Reading a minibinder's interface with ribonuclease VapC

The target is ribonuclease VapC from a Chloroflexota bacterium: MSQAVFVDTSAWYALADAGDTYHAPAARLMRRLLDTPRTLVVSNHVVGETYTLLRVRLGPTVATEFLQRLRGSARTRRVFVPEPWELEAEDLLAKYADQDLSYVDATTFVVMHHLAIKEALAFDHHFVVLGFVLIADFS

The starting design is an 87-residue minibinder: MTKQEIFEELMKRIDEFEEAYKKNGLKGDPEKWASELIALAVNFPVFYDFFSKEQQKEAKEKLLKLVEKMDKDGVLDKKEFDFLKKL

The predicted pose of the binder on its target:
């Protein structure tokens, strides 16, 4: 997946919430990605986390619309994390116990590793700490 | 990259952007300049906690000065960069 980009919860949320601090940069960065032949990748854990945040903060209509847009997107590949990769994520959390990593973050990094995805659209420095490249990087 | 290297790279890229904009900003596509600056600038809040307070102030002032200049030139809308002010 040399052209794949993982899209994190922080980016999905910022796109959906016009009042979010990162809305403007998220919108511009997504437009840049979609102007190229890039595949967007999202995991079941990121989808669940994003839906829950949207539901809580903006209500069911926005949260449901997010799911419908994902389902209709030809550019987005949804990955369902298998149990062996979940166990790897648990090992990663134990290894980096001194970091403030969430469970979803750990599953994201395991997915990115297995699929050879090096780039993410996210507003979270942990991606760089773990050796990945953010789309908003120094280009 | 170390925390110091991240700061140095950010400041280097801001300087390079500023020099390119001084040379060619009024000749180029405004949307391309605006998109390049926002992509660079978003690294400030993402890595904010890596920076010392002095580094935070230096980077923020440099970015806001550039945003103000480009807004006056009609190249971007400075409201798109309000994320810089919320820190």
């Amino acid at each position: 997946m040399s052209q794949a980009v993982f899209v994190d919860t922080s980016a999905w949320y910022a796109l959906a919430d016009a009042g979010d601090t990162y809305h403007a940069p998220a919108a511009r960065l997504m437009r840049r990605l979609l102007d190229t032949p890039r595949t967007l990748v999202v995991s079941n854990h990121v989808v669940g986390e994003t839906y829950t945040l949207l539901r809580v903060r903006l209500g069911p209509t926005v949260a449901t619309e997010f799911l419908q847009r994902l389902r209709g997107s030809a550019r987005t590949r949804r990955v369902f994390v298998p149990e062996p990769w979940e166990l790897e994520a648990e090992d990663l959390l134990a290894k980096y116990a001194d970091q403030d990593l969430s469970y979803v973050d750990a599953t994201t990094f395991v997915v990115m590793h297995h699929l050879a995805i090096k780039e993410a659209l996210a507003f979270d420095h942990h991606f760089v700490v773990l050796g990945f490249v953010l789309i908003a990087d120094f280009s | 990259m170390t925390k110091q290297e991240i700061f140095e790279e950010l400041m280097k890229r801001i300087d390079e952007f500023e020099e390119a904009y001084k040379k060619n900003g009024l000749k180029g596509d405004p949307e391309k300049w605006a998109s390049e600056l926002i992509a660079l600038a978003v690294n400030f809040p993402v890595f904010y906690d890596f920076f010392s307070k002095e580094q935070q102030k230096e980077a923020k002032e440099k970015l806001l000065k550039l945003v103000e200049k480009m807004d006056k030139d009609g190249v971007l809308d400075k409201k798109e960069f309000d994320f810089l002010k919320k820190l």

Every structure here is modeled, and every statement about binding is a prediction drawn from those models rather than a measurement.

What happens if the binder goes from R to M at position 13, in its first helix? The substitution is expected to reduce affinity. R13 lies against the target's F138 and hydrogen bonds to its backbone. Methionine keeps the packing but has no side-chain donor, which probably explains the loss. The binder's E31 gains a salt bridge to the target's R31, but the starting design remains the baseline.

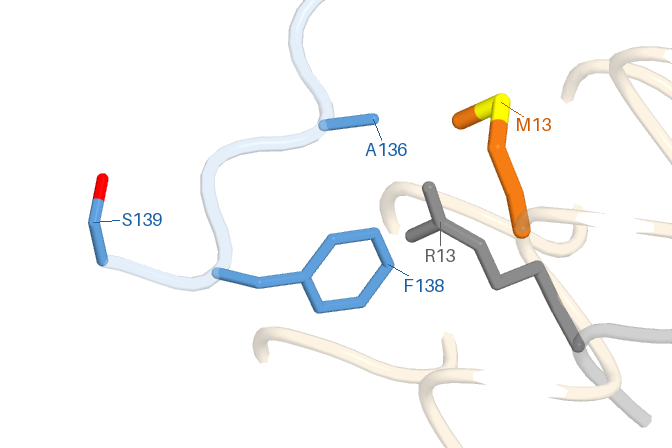
R to M at position 13 near the target's A136, F138 and S139, with the old side chain gray, the new one orange and target residues blue. Dashes in these pictures mark polar contacts in a single prediction; the text counts only contacts that most of the models share.

How about L to I at position 40, in the second helix, with E to K at position 80, in a loop? This pair is expected to hurt badly, and the mutant cannot be placed reliably on the target. L40 only grazes the target's F138, whereas E80 touches the target's A24 and forms a salt bridge with R28. Lysine would turn that attraction into repulsion, though isoleucine, which favors helices less than leucine, may share the blame.

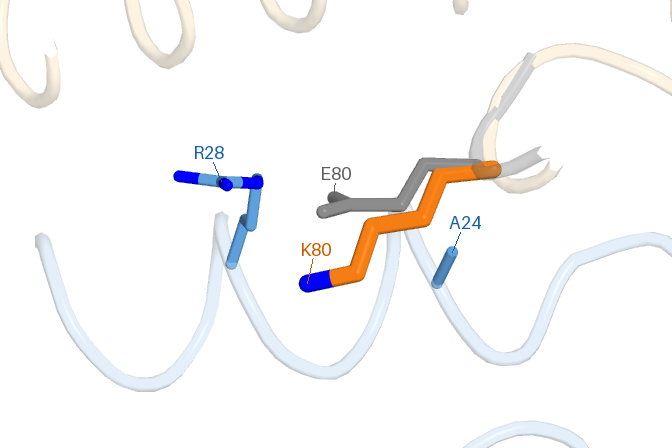
E to K at position 80, laid onto the baseline's pose, near the target's A24 and R28.

What does F to T at position 47, in the second helix, do? It is expected to enhance affinity. F47 rests on the target's H125 and V128, while threonine reaches only V128. The pose shifts, however: the binder's I6 now meets V128 and V129, and M1 makes a backbone hydrogen bond with V129, although the binder's F83 leaves the target's T21. Removing the ring may let the first helix settle against the target. This mutant becomes the baseline.

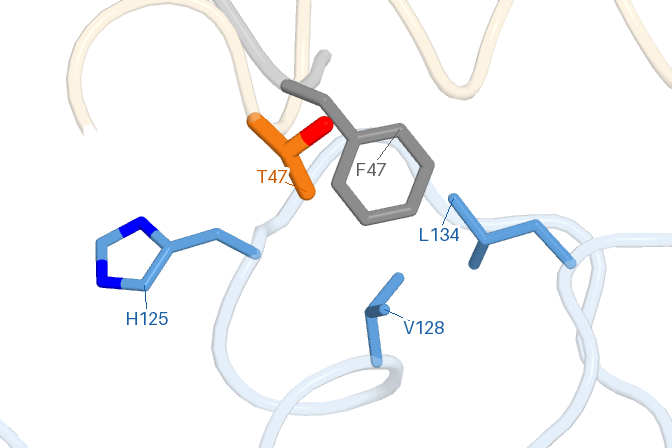
F to T at position 47, near the target's H125, V128 and L134.

Where do R to N at position 13 and E to S at position 80 lead? The mutant is expected to bind more weakly and is set aside. In the shifted pose R13 only brushes the target's L134 and A136, and asparagine makes no lasting contact. Serine gives up E80's salt bridge to the target's R28, and the binder's E31 loses its bridge to the target's R31. The missing charge pairs are a likely cause, but neither substitution is tested alone.

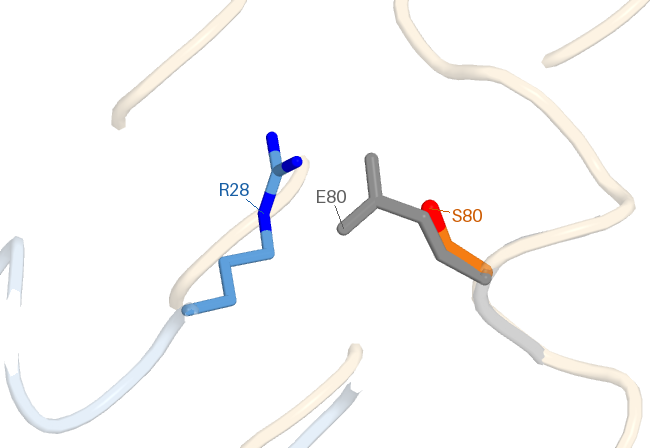
E to S at position 80, near the target's R28.

Suppose the second helix takes A to V at position 39 and F to Y at position 50: what follows? A steep drop in affinity is expected, and no dependable pose emerges. A39 sits lightly against the target's L29, L134, I135, A136 and F138, where a branched side chain may not fit. F50 covers the target's H125 and V129, where an added hydroxyl could be awkward to bury. Either could be responsible.

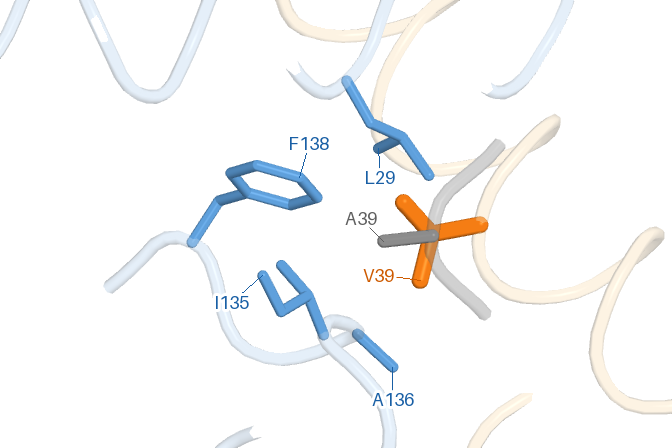
A to V at position 39, near the target's L29, I135, A136 and F138.

What about M to R at position 1, the binder's N terminus, with N to D at position 43, in the second helix? These are expected to hurt greatly, leaving the binding mode uncertain. In the baseline, M1 bonds to the target's V129 through its backbone and lies on G131, while N43 rests on L134. Both substitutions bring a charge to an uncharged contact, where shedding water could be costly.

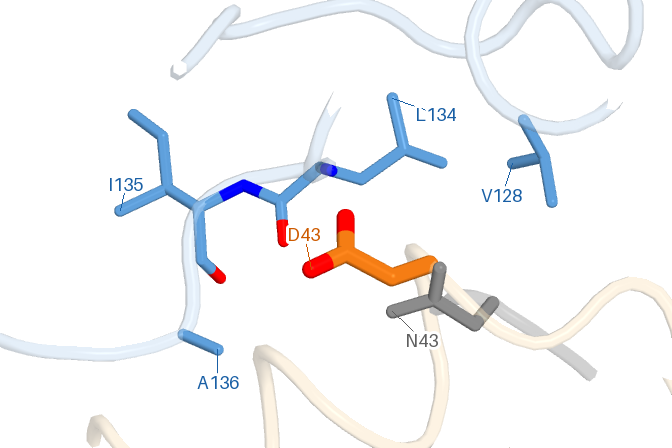
N to D at position 43, laid onto the baseline's pose, near the target's V128, L134, I135 and A136.

How does the binder fare with M to Y at position 1 and F to S at position 50? Affinity is expected to fall sharply, again without a trustworthy pose. Serine is too small to replace F50's cover over the target's H125 and V129. Tyrosine could in principle keep M1's backbone bond to V129, but its ring might fit poorly beside G131. The two effects cannot be separated.

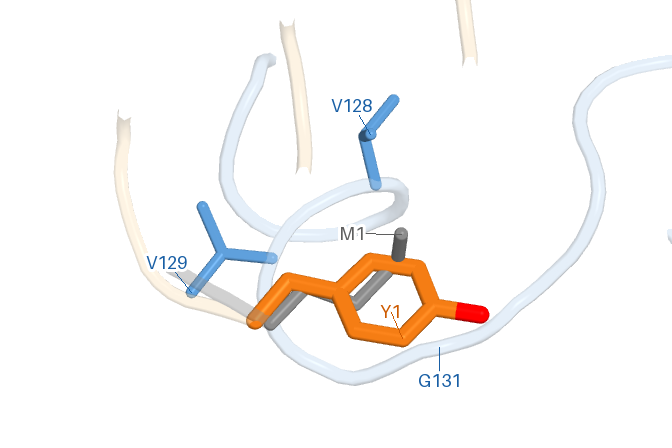
M to Y at position 1, near the target's V128, V129 and G131.

What comes of E to R at position 31, in the second helix, together with E to A at position 80? The combination is expected to hurt severely, and the modeled complex is unreliable. The binder's E31 pairs with the target's R28 and R31, and E80 also pairs with R28. The mutant removes both acids and points a positive charge at these arginines, so repulsion is a reasonable inference.

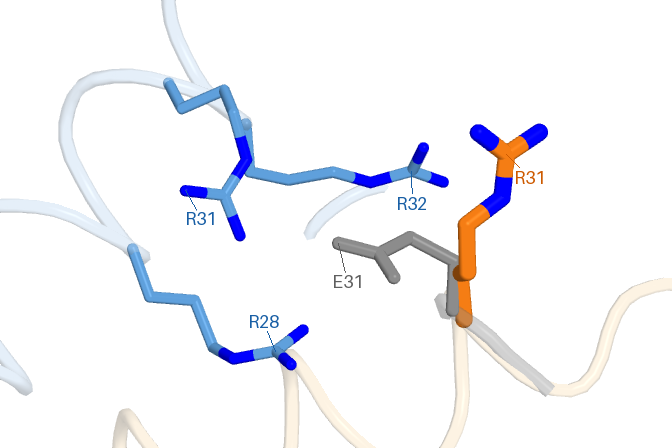
E to R at position 31, laid onto the baseline's pose, near the target's R28, R31 and R32.

What is the effect of F to L at position 81, in a binder loop? It is expected to reduce affinity, so the baseline stands. Neither side chain touches the target consistently, and the binder's F83 even gains contact with the target's Y22. The contacts do not explain this result.

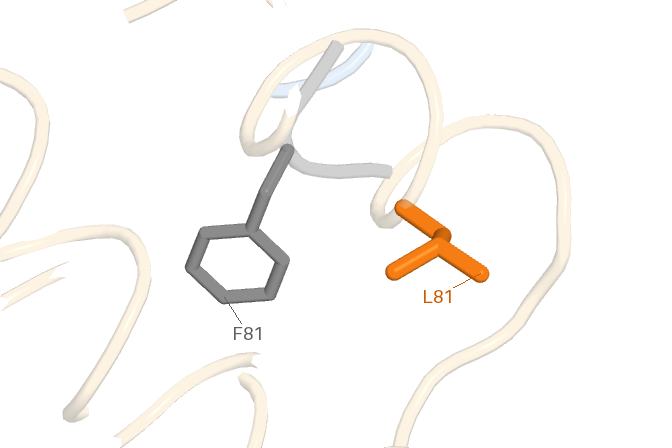
F to L at position 81, with no target residue near enough to be drawn.

And if the second helix takes E to D at position 31 and P to N at position 45? The pair is expected to help greatly. Aspartate keeps the salt bridge to the target's R28 and trades R31 for R32, despite coming close to the target's negatively charged D35. Asparagine preserves proline's packing on the target's Y22 and adds a hydrogen bond to it.

Elsewhere, the binder's D29 pairs with the target's R32, E36 settles on F138, and N43 bonds to the backbone of L134, while V42 loses touch with P25. The richer polar network plausibly accounts for the gain, though neither substitution can claim it alone. Both enter the baseline.

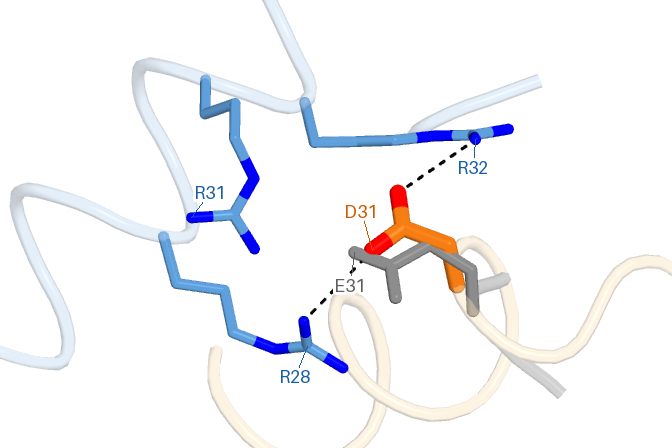
E to D at position 31, near the target's R28, R31 and R32.

What do K to L at position 32 and A to G at position 39 do in the same helix? Together they are expected to enhance affinity. The binder's K32 hardly reaches the target, whereas leucine packs against the target's R32 and F138 and removes a positive charge near that arginine. Glycine gives up alanine's packing on the target's L29 and F138, but may let the helix approach more closely. In keeping with that, the binder's S35 now touches and hydrogen bonds to the target's R28, and D31 adds a backbone hydrogen bond to it. The pair is carried into the baseline.

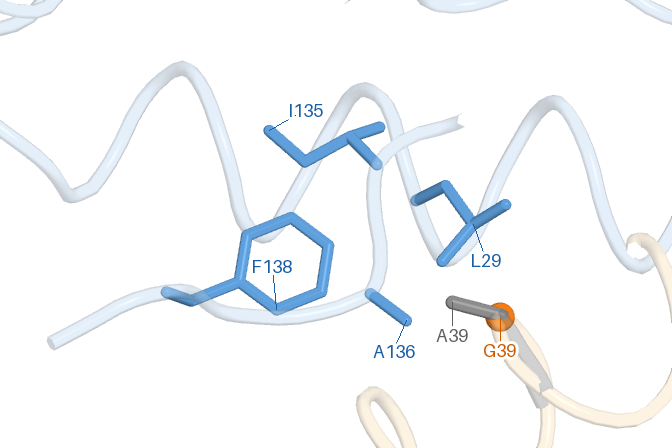
A to G at position 39, near the target's L29, I135, A136 and F138.

How do E to S at position 36 and L to F at position 40, both in the second helix, compare? They are expected to hurt and are not kept. E36 lies along the target's A136, D137 and F138 and bonds to the F138 backbone, although its charge is close to that of D137. Serine keeps that bond and adds one to the target's S139, but packs only on D137. Phenylalanine extends L40's contact from A136 to D137, while the binder's D31 loses its backbone bond to the target's R28. The new contacts apparently do not repay the lost ones.

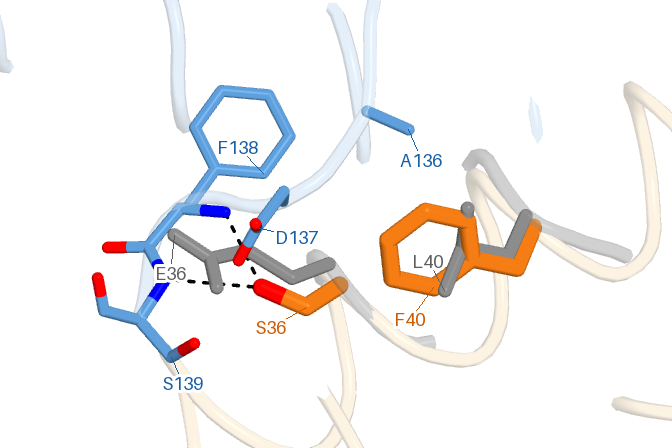
E to S at position 36 and L to F at position 40, near the target's A136, D137, F138 and S139.

What if the binder has N to R at position 43 and F to L at position 83, in a loop? A large loss of affinity is expected. Arginine abandons N43's packing and backbone hydrogen bond at the target's L134 and lies on V128 instead. Leucine keeps F83's contact with the target's P25 but exchanges Y22 for A24. The binder's S35, L40 and V46 each lose a packing contact too, suggesting a poorer fit along the second helix.

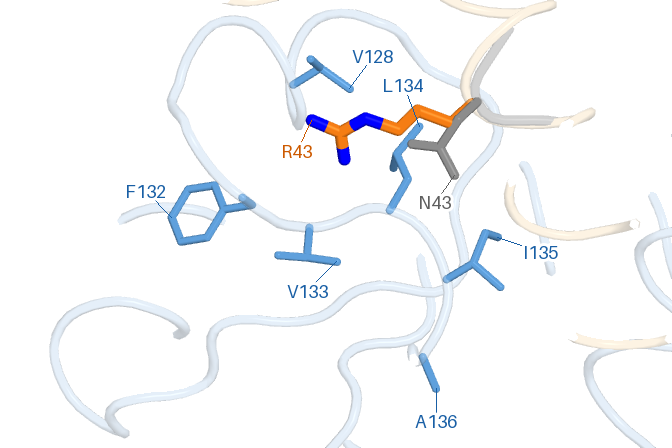
N to R at position 43, near the target's V128 and its stretch from F132 to A136.

What results from E to K at position 36 with T to A at position 47? This mutant is expected to bind far more weakly. Lysine might seem a natural partner for the target's D137, yet it merely skims F138 and loses E36's packing and hydrogen bond. Alanine scarcely reaches the target's V128, which threonine covers. The binder's S35 and L40 also lose packing, so lost surface contact seems to outweigh any relief of repulsion.

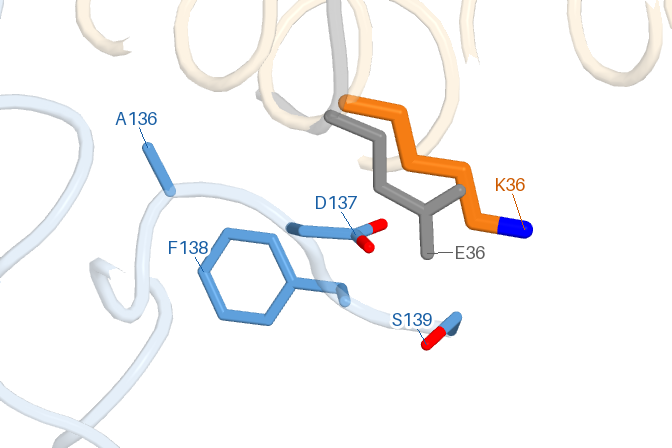
E to K at position 36, near the target's A136, D137, F138 and S139.

How does R to V at position 13 combine with E to N at position 36? The pair is expected to hurt markedly. In this baseline R13 hydrogen bonds to the backbone of the target's L134, which a valine side chain cannot do. Asparagine retains the bond to the target's F138 backbone but none of glutamate's packing. The binder's D31 and S35 also lose their hydrogen bonds to the target's R28, so the damage appears to spread.

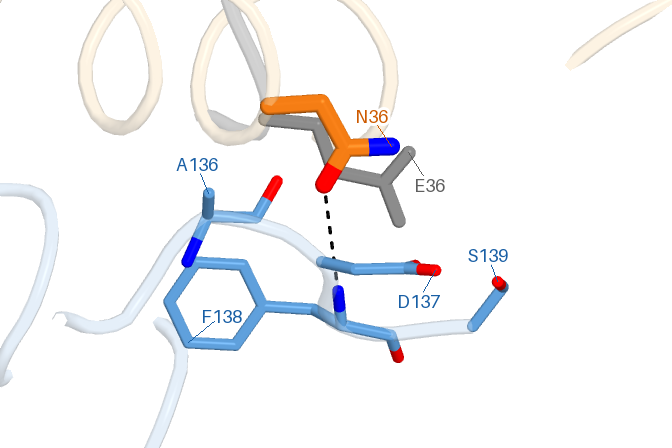
E to N at position 36, near the target's A136, D137, F138 and S139.

What happens with A to E at position 34, in the second helix, and E to Y at position 36? They are expected to reduce affinity substantially. A34 is only just in contact with the target's R28, and glutamate forms a salt bridge there. Tyrosine bonds to the target's D137 but loses E36's packing and backbone bond. Meanwhile D31 and S35 lose their hydrogen bonds to R28, and D31 its bridge to the target's R32. The new interactions seem to displace a better network.

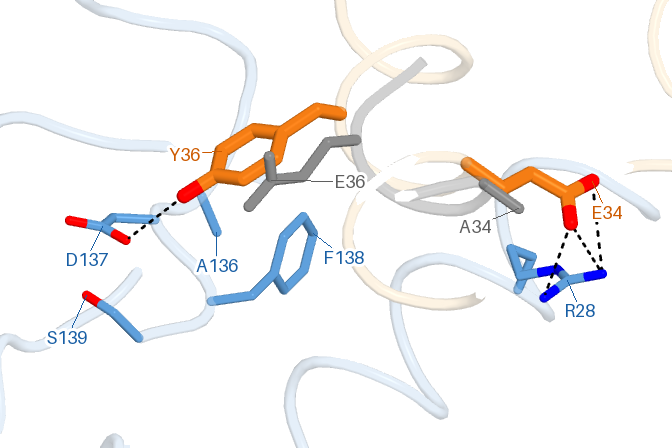
A to E at position 34 and E to Y at position 36, near the target's R28 and its stretch from A136 to S139.

The best design overall carries E to D at position 31, K to L at position 32, A to G at position 39, P to N at position 45 and F to T at position 47. Its interface is modeled with confidence, and it is expected to bind far better than the starting design.

Its sequence is: MTKQEIFEELMKRIDEFEEAYKKNGLKGDPDLWASELIGLAVNFNVTYDFFSKEQQKEAKEKLLKLVEKMDKDGVLDKKEFDFLKKL

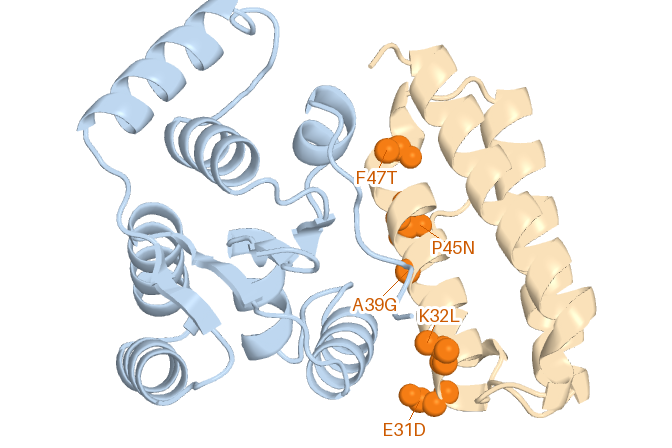
The final complex, with the target pale blue, the binder pale orange and side chains that differ from the start as orange spheres.

The predictions favor a binder that meets the target's R28, R31 and R32 with acids at positions 29, 31 and 80, supported by serine at 35 and leucine at 32. Along the target's stretch from L134 to F138, they favor backbone hydrogen bonds from the binder's R13, N43 and E36, with E36 long enough to pack as well, and a minimal side chain at 39. Threonine suits position 47, with the binder's M1, I6, V46 and F50 covering the target from F123 to G131. The binder's N45 and F83 engage the target's Y22, and I38 lies across P25, R28 and L29.

The models argue against positive charges facing the arginines, charged residues at 43, added bulk at 39, and replacing R13, E36, F50 or even the noncontacting F81. Apart from positions 13, 47 and 81, these preferences rest on paired substitutions or on contacts alone, so they are less certain for any single residue.